# Shaping an antibody to a DUF2384 protein

An arginine on a helix, flanked in sequence by a glycine and a tryptophan, marks the site on this target, a DUF2384 domain-containing protein from an unclassified Arthrobacter. The binder is an antibody Fv, with VH and VL each numbered sequentially. All structures and binding changes here are computed predictions, unconfirmed by measurement.

Target: MSDGPEVIAQRLLTLLGDDVVAALLDVSTGEPGRWAIGQEVPNEEYLVKLADLDTLAGHLRTAFTPAQARLWLEGHDAHLNDRPIDVYRREGSAAVIEAIRAHEQGAFA

Starting design: VH: QVQLKESGPGLVAPSQSLSITCTVSGFSLTRYAVHWVRQPPGKGLEWLGVIGIRGKEQYNSALMSRLSINRDNSKSQVFLKLNSLQTDDTAIYYCARPSPSHGSSFSYWGQGTLVTVSA VL: DIQMTQSPASLSASVGETVTITCRASENVYDELAWYQHKQGKSPQLLVYNANKLAEGVPSRFSGSGSGTQFSLKINSLQPEDFGSYYCQHLYYPVDTFGGGTKLEIK

The predicted pose of the binder on its target:
């Protein structure tokens, strides 16, 4: 069964915290939390963005601890030549996932 | 057009229960939460609780043992129940709807209904 | 629940003056703060959302500022219609809390 927006939001907040999730989605800081507890629902655009961010979170979880993931997202990444959080806001998960894969593969070749 | 209207009993005796109905129009209870707020005479606004789009409730922790919020989506109604009334439960009671475009602030309010708790 | 401390509790000012009302949250609420005007006999009216954004139809003499735990509402060039009560509210889930309110009286 596919997870609903409440469950996805809960999972994201557990990994990344309110401020990082809100920044990635470009929404007010309380919005993902209100989704997570069922006070509000994301509109159709944000349902898509939420699912996309959940895909990224899966990759982050395999590559980083929660603390490392938050720091990596907000720091400068050499593969991206940018902050992953800013790349995510512009382009979505694909480029950021590729940077995670590059980190995992290239650093130890 | 979004409207909310409270309907309550006016006068209620202590130790009884209060029931107030918020009738909404212009939106669906499956798309927006409804909040309850009260103002005792001479005092400030007090948030009471919310019922979310999937029917989940959150309450002011000071009142949660006496308070319940329910709804009937097909009738576009939200119900507030407050048990074990005391005279300091006298207040104007409002329902309000958040607006996502305004950071979930309460852009829409009912006109309020006065409930007096008196022996 | 996060507590909101609003000051002053009451304020007197003349038409044309500028006034500032403050709110302090007991915990970080980020920018999840709203300001309301509440006149006797009326429903509350949203003035400011997300700490510093004006709701539609609110005169530009109103402005909000702050983030985290410290917030202010400023009213420039007070008008006679500005008297009434003002409330801050944090909206940082799961529960909300209003400040104690400020009664603004025009001299």
């Amino acid at each position: 069964m596919s997870d609903g927006p409440e469950v996805i939001a809960q999972r994201l907040l557990t990994l990344l915290g309110d401020d990082v999730v809100a920044a990635l989605l470009d929404v007010s800081t309380g919005e993902p939390g209100r989704w997570a507890i069922g006070q509000e629902v994301p509109n159709e655009e944000y349902l898509v963005k939420l699912a996309d961010l959940d895909t990224l979170a899966g990759h982050l979880r395999t590559a980083f601890t929660p603390a490392q993931a938050r720091l990596w997202l907000e720091g400068h990444d050499a593969h991206l030549n940018d902050r992953p959080i800013d790349v995510y806001r512009r382009e979505g998960s694909a480029a950021v996932i590729e940077a995670i894969r590059a980190h995992e593969q290239g650093a130890f070749a | 057009q979004v409207q909310l209207k409270e309907s309550g009993p006016g006068l209620v005796a202590p130790s009884q229960s209060l029931s107030i109905t918020c009738t909404v129009s212009g939106f669906s209870l499956t798309r927006y939460a409804v909040h309850w707020v009260r103002q005792p005479p001479g005092k400030g606004l007090e948030w009471l609780g919310v019922i979310g789009i999937r029917g989940k409730e959150q309450y002011n922790s000071a009142l949660m043992s006496r308070l319940s919020i329910n709804r009937d989506n097909s009738k576009s109604q939200v119900f507030l129940k407050l048990n074990s009334l005391q005279t300091d439960d006298t207040a104007i009671y409002y329902c309000a709807r958040p607006s996502p475009s305004h950071g979930s602030s309460f852009s829409y309010w009912g006109q309020g209904t006065l409930v007096t708790v008196s022996a | 629940d996060i507590q909101m401390t609003q000051s002053p509790a009451s304020l007197s000012a003349s038409v044309g003056e500028t006034v500032t009302i403050t709110c302090r949250a007991s915990e970080n609420v980020y920018d999840e703060l709203a300001w309301y005007q509440h006149k006797q006999g009326k429903s509350p009216q949203l003035l400011v959302y997300n700490a510093n954004k004006l709701a539609e139809g609110v005169p530009s003499r109103f402005s909000g500022s702050g983030s985290g735990t410290q917030f202010s509402l400023k009213i420039n060039s007070l008008q006679p219609e500005d008297f009434g009560s003002y409330y801050c509210q944090h909206l940082y889930y799961p529960v909300d809390t209003f400040g104690g309110g400020t009664k603004l009286e025009i001299k």

That arginine, Arg34, starts in a salt bridge with VL Glu32. VL also reaches target Asp18 and the stretch from Ser28 to Gly30, while VH meets Glu6 and the loop from Gly38 to Val41. Residues labelled VH or VL are the binder's, and unlabelled ones are the target's. Each candidate is built on the current lead, initially the starting design, and compared with it.

## Candidate 1

Q: Is the variant with VH G52S and VH S104W predicted to bind worse than the current lead?

A: Yes, far worse. VH Gly52 only grazes Gly38 and Gln39, while VH Ser104, in CDR-H3, hydrogen-bonds to Arg34 and Glu40. With both enlarged, the model cannot place the antibody reliably. Crowding is plausible, but either mutation could be responsible.

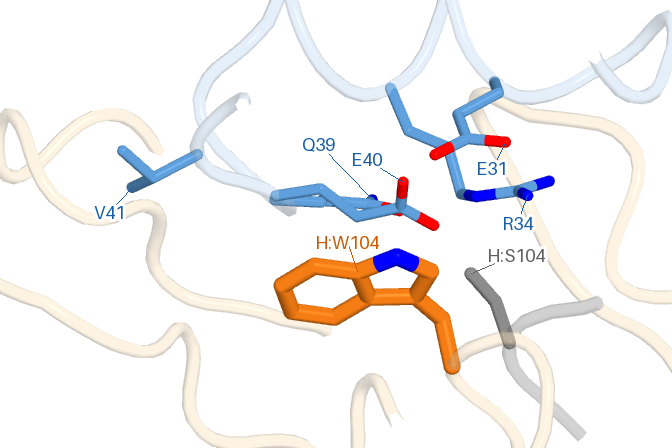
VH S104W near Arg34 and Glu40, with the old side chain gray, the new one orange and target residues blue. In every panel, a dashed line is a polar contact in that particular model; the description keeps to bonds found in a majority of the models.

## Candidate 2

Q: Will VL Y92F let the binder engage the target more strongly in the model?

A: Yes, more strongly, and it becomes the current lead. Removing the hydroxyl from this CDR-L3 residue costs a hydrogen bond to Asp18, but the ring stays against Thr29 and Gly30 and now rests on Asp18 too. That bond may not have repaid the cost of taking the hydroxyl out of water.

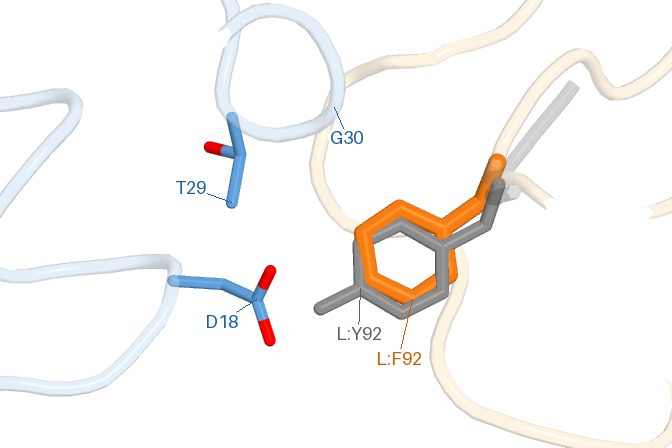
VL Y92F beside Asp18, Thr29 and Gly30.

## Candidate 3

Q: Give a verdict on VL D31E: tighter, looser or the same predicted binding?

A: Tighter, so the mutation is kept. In CDR-L1, the aspartate hardly reaches Ser28 and Thr29. Glutamate lies against Ser28 and hydrogen-bonds to Thr29, including its backbone. The charge is unchanged, so the extra reach probably explains the gain.

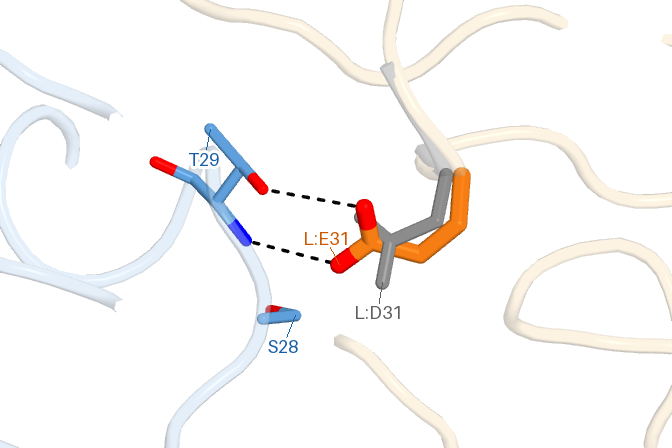
VL D31E beside Ser28 and Thr29.

## Candidate 4

Q: What verdict would you give VH K56R with VL Y30R for predicted binding?

A: Very unfavourable; binding is expected to fall sharply. In the current lead, VH Lys56 forms a salt bridge with Glu6, and VL Tyr30 lies against Asp19 and Thr29. Arginines might seem suited to these acidic neighbours, yet no dependable arrangement emerges. Losing the ring may matter, but the mutations cannot be judged separately.

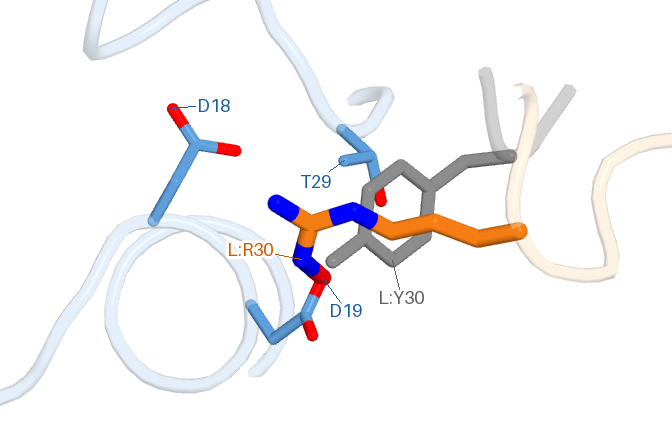
VL Y30R near Asp18, Asp19 and Thr29.

## Candidate 5

Q: Is the variant with VL F92Y and VL Y93S expected to bind worse than the current lead?

A: Yes, much worse. VL Tyr92 regains its hydrogen bond to Asp18 but leaves Thr29 and Gly30. VL Tyr93 had hydrogen-bonded to Asp18 and covered Gly33 and Ile37, whereas the short serine makes no lasting contact. VH Val50 also parts from Gln39. Undoing candidate 2 probably accounts for some of the drop, and the missing ring may add to it.

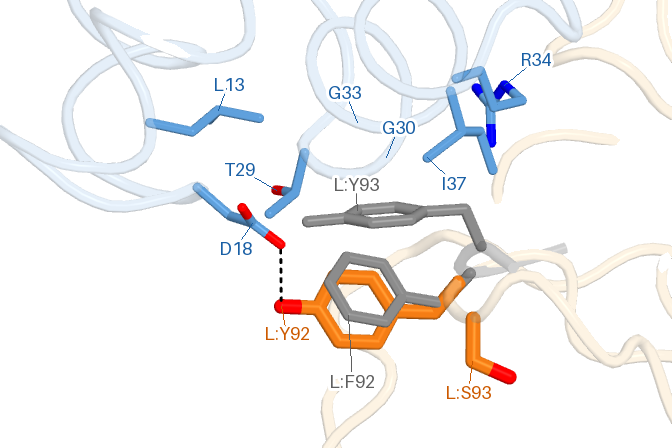
VL Y93S and VL F92Y near Asp18, Thr29, Gly30, Gly33 and Ile37.

## Candidate 6

Q: Will VH P98N with VL N52D strengthen the modelled engagement?

A: Yes, and both are carried forward. In CDR-H3, the proline skims Glu40, and the asparagine only skims Gln39 and Glu40. VL position 52, in CDR-L2, has no consistent target contact either way. VH Pro100 settles against Glu40, while VH Ile53 leaves it and VH Val50 leaves Gln39. These contacts do not clearly explain the gain.

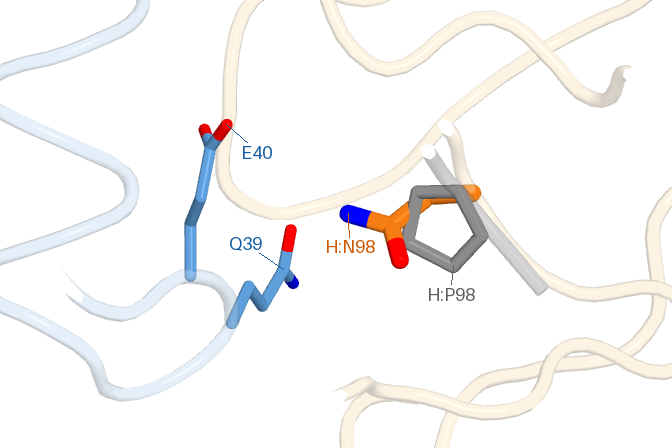
VH P98N near Gln39 and Glu40.

## Candidate 7

Q: With VH G52L and VL F92Y, is predicted binding tighter, looser or the same?

A: Looser. Where glycine brushed Gly38, the CDR-H2 leucine presses against Gln39. VL Tyr92 again hydrogen-bonds to Asp18, and VH Asn98 gains a hydrogen bond to Glu40, but the VL Pro94 backbone loses its bond to Gln39. Tyrosine has already fared worse than phenylalanine here, so the leucine's own effect is unclear.

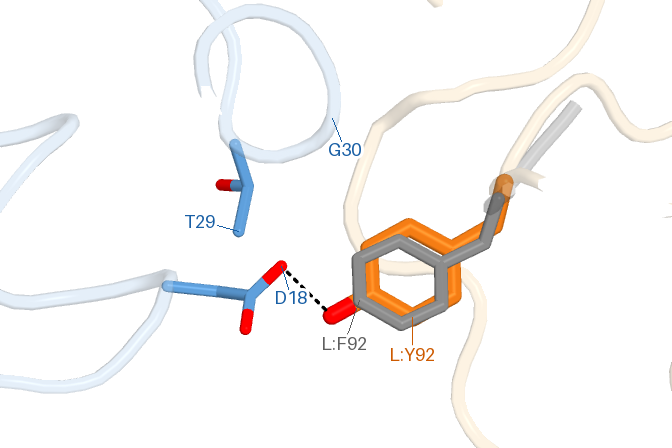
VL F92Y beside Asp18, Thr29 and Gly30.

## Candidate 8

Q: How would you judge VL L91T with VL D96Y for predicted binding?

A: Favourable; computed binding goes up, and this pair joins the current lead. Both sit in CDR-L3. Threonine retains the leucine's hydrogen bond to Arg34, which is made through the backbone. The aspartate had no stable partner on the target, whereas tyrosine lies against Gln39 and hydrogen-bonds to it. VL Tyr93 extends onto Gly30 and Arg34, although VH Ser104 loses its hydrogen bonds and VH Pro100 leaves Glu40. The new Gln39 contact is an attractive explanation, but neither mutation is tested alone.

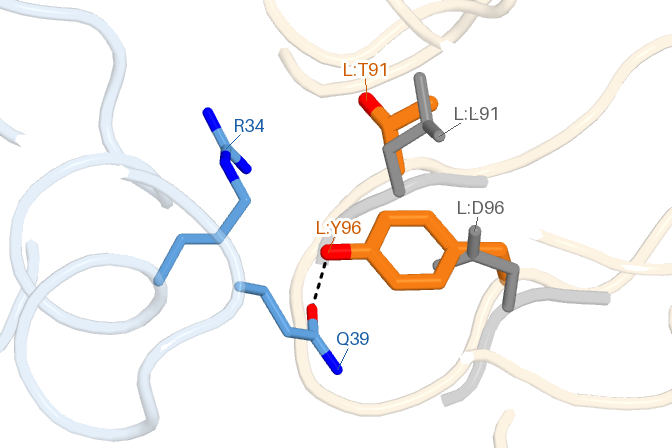
VL L91T and VL D96Y beside Arg34 and Gln39.

## Candidate 9

Q: Is the VL F92L variant predicted to bind worse than the current lead?

A: No, it is roughly equivalent, and phenylalanine stays. Leucine keeps the contact with Asp18 but gives up Thr29 and Gly30. The antibody settles differently: VH His35 hydrogen-bonds to Gln39 and VH Val50 meets Ile37, while VH Ser104 leaves Arg34 and VL Glu31 leaves Ser28. Gains and losses appear to cancel.

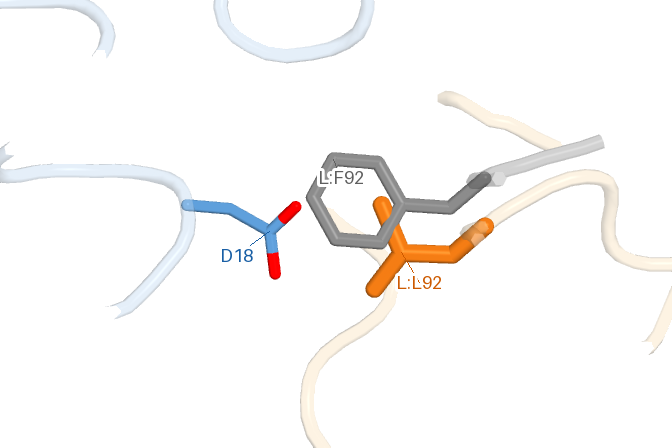
VL F92L beside Asp18, with the old binder laid onto the new pose.

## Candidate 10

Q: Will VH S104W alone let the binder engage more strongly in the model?

A: No, far less strongly. Serine simply rests against Arg34, whereas tryptophan touches Glu31, Arg34 and Glu40 and hydrogen-bonds to Ser28. However, VH Ala33 loses Gln39, and the VH Ile53 backbone hydrogen bond moves from Gly38 to Gln39. The bulky indole may displace VH from a better fit, despite its added contacts. This mutation could also have been enough to sink candidate 1.

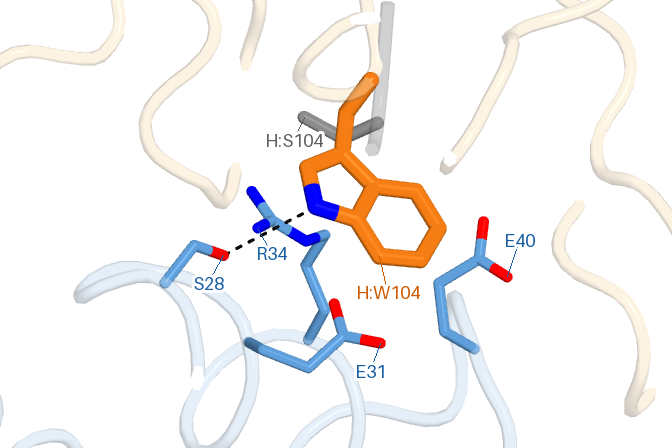
VH S104W among Ser28, Glu31, Arg34 and Glu40.

## Candidate 11

Q: Give a verdict on VH G103S with VL F92T: tighter, looser or the same in the model?

A: Much looser. VH position 103 stays at the fringe of Glu40, while the small, polar threonine gives up the ring's contacts with Asp18, Thr29 and Gly30. That lost cover is a likely cause, though CDR-H3 may also need its glycine's flexibility.

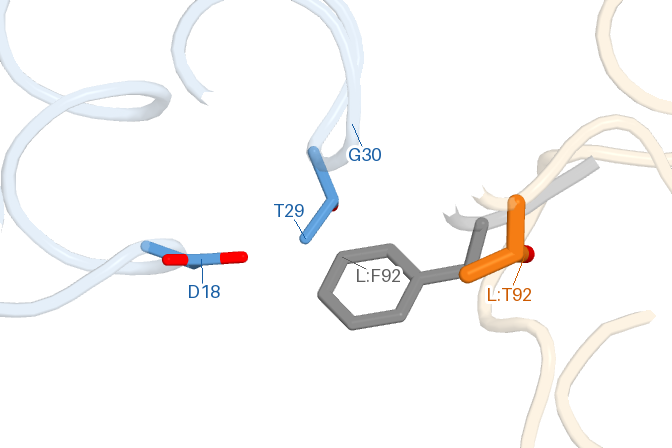
VL F92T near Asp18, Thr29 and Gly30.

## Candidate 12

Q: What verdict would you give VL Y93E for predicted binding?

A: Strongly unfavourable; computed binding drops steeply. The tyrosine hydrogen-bonds to Asp18 and spreads over Gly30, Gly33, Arg34 and Ile37. With glutamate, the model finds no trustworthy placement. This lone mutation removes the ring and probably brings a repelling negative charge close to Asp18.

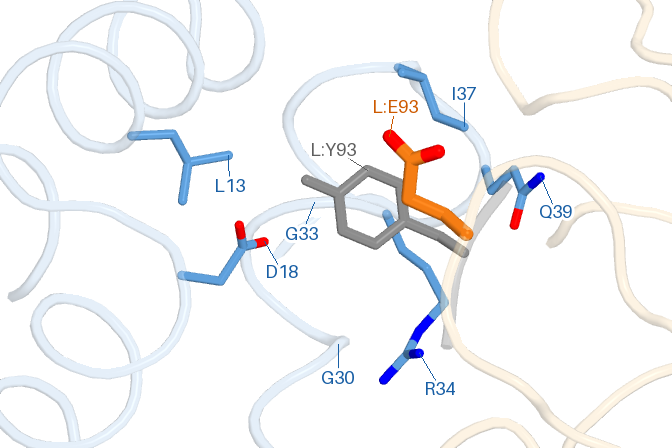
VL Y93E near Asp18, Gly33, Arg34 and Ile37.

## Candidate 13

Q: Is the variant with VH T30S and VL F92I expected to bind worse than the current lead?

A: No, it is about equivalent, and neither mutation is kept. VH position 30, in CDR-H1, loses a faint touch on Val41. Isoleucine merely grazes Asp18 and misses Thr29 and Gly30. As the antibody repositions, VL Glu31 loses some contact, but VH Trp47 and VH Val50 reach Ile37 and VH His35 meets Gln39. As with leucine, new VH contacts may compensate for the missing ring.

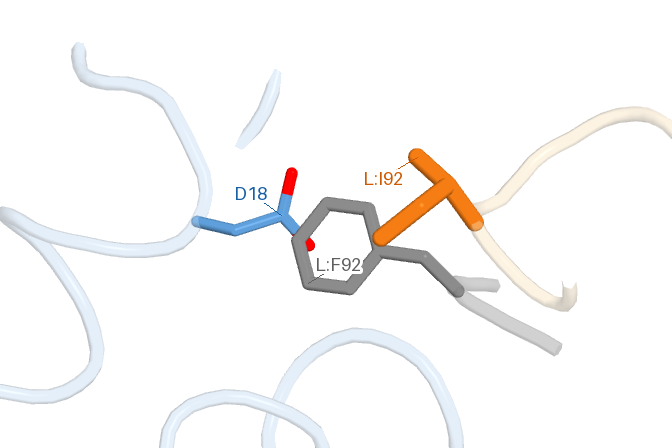
VL F92I near Asp18, with the old binder laid onto the new pose.

## Candidate 14

Q: Will VH G103T with VL Y93I strengthen the modelled engagement?

A: No, it is far weaker. A branched residue replaces the glycine near Glu40, and isoleucine can offer Asp18 no side-chain hydrogen bond in place of the tyrosine's. The predicted complex is too uncertain to read, and either mutation could be at fault.

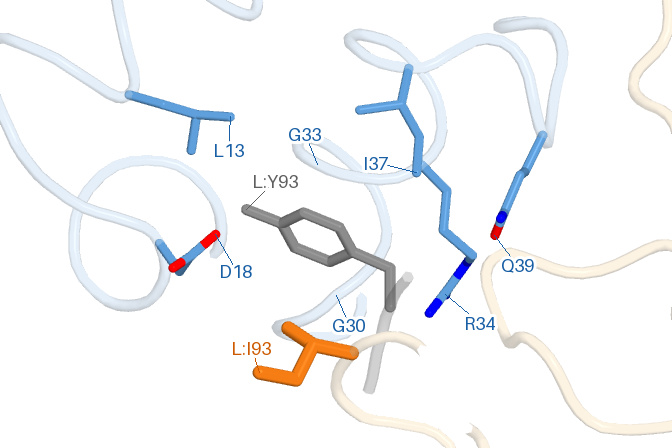
VL Y93I near Asp18, Gly33, Arg34 and Ile37, with the variant laid onto the earlier design's pose.

## Candidate 15

Q: With VH S104G and VL Y93K, is predicted binding tighter, looser or the same?

A: About the same, so the current lead stands. Glycine retains only a trace of the serine's contact with Arg34. Lysine trades the tyrosine's broad cover for a salt bridge with Asp18. VH Ala33 gains a backbone hydrogen bond to Gln39 as VL Pro94 loses its own, and VH Asn98 bonds to Glu40. Given the results with serine, glutamate and isoleucine, a partner for Asp18 seems important at VL position 93, though the accompanying VH mutation may also help.

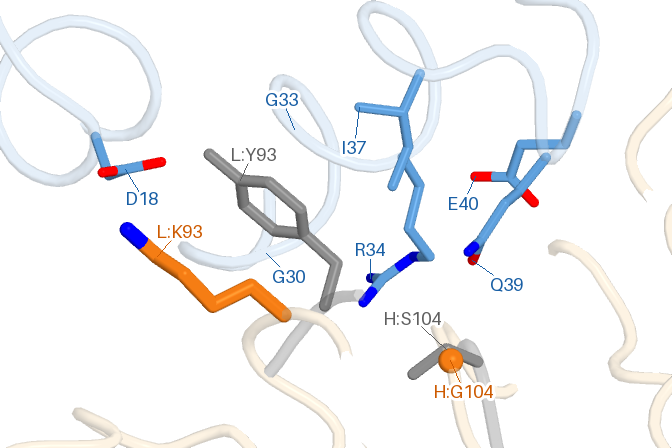
VL Y93K and VH S104G near Asp18, Arg34, Gln39 and Glu40.

## The resulting design

Candidate 8 is the best overall. It carries VH P98N and VL D31E, N52D, L91T, Y92F and D96Y. It is predicted to bind far better than the starting design, and its interface is modelled with confidence.

Final design: VH: QVQLKESGPGLVAPSQSLSITCTVSGFSLTRYAVHWVRQPPGKGLEWLGVIGIRGKEQYNSALMSRLSINRDNSKSQVFLKLNSLQTDDTAIYYCARNSPSHGSSFSYWGQGTLVTVSA VL: DIQMTQSPASLSASVGETVTITCRASENVYEELAWYQHKQGKSPQLLVYNADKLAEGVPSRFSGSGSGTQFSLKINSLQPEDFGSYYCQHTFYPVYTFGGGTKLEIK

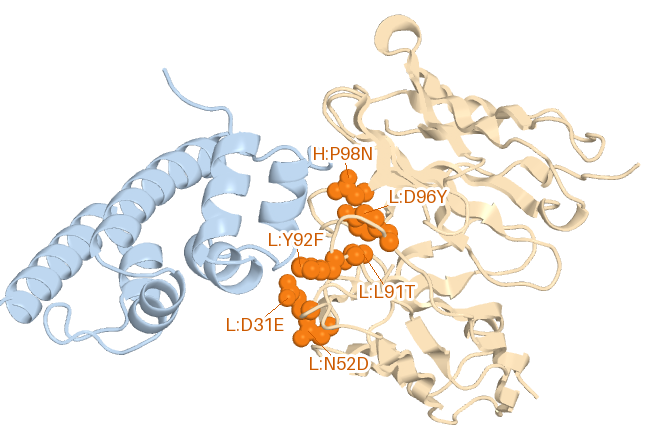
The whole final complex, with the target pale blue, the binder pale orange and side chains that differ from the start as orange spheres.

## What this target wants

The predictions favor an interface carried largely by CDR-L1 and CDR-L3. At VL position 93, they favor a long side chain that can bond to Asp18: tyrosine, or possibly lysine. VL position 92 suits a sizeable nonpolar residue, with phenylalanine covering Thr29 and Gly30, and leucine or isoleucine apparently tolerated. VL position 31 prefers glutamate, which reaches Thr29. VL Tyr96 gives Gln39 a ring and a hydrogen bond, although its benefit is seen only alongside VL L91T.

Several contacts persist without being tested individually: the salt bridges from VL Glu32 to Arg34 and VH Arg54 to Glu6, VL Tyr30 against Thr29, and backbone hydrogen bonds from VH Ile53 to Gly38 and VL Pro94 to Gln39.

The predictions argue against a bulky residue at VH position 104, an acid at VL position 93 and a hydroxyl-bearing side chain at VL position 92. More tentatively, since those mutations come only in pairs, they favor keeping the glycines at VH positions 52 and 103.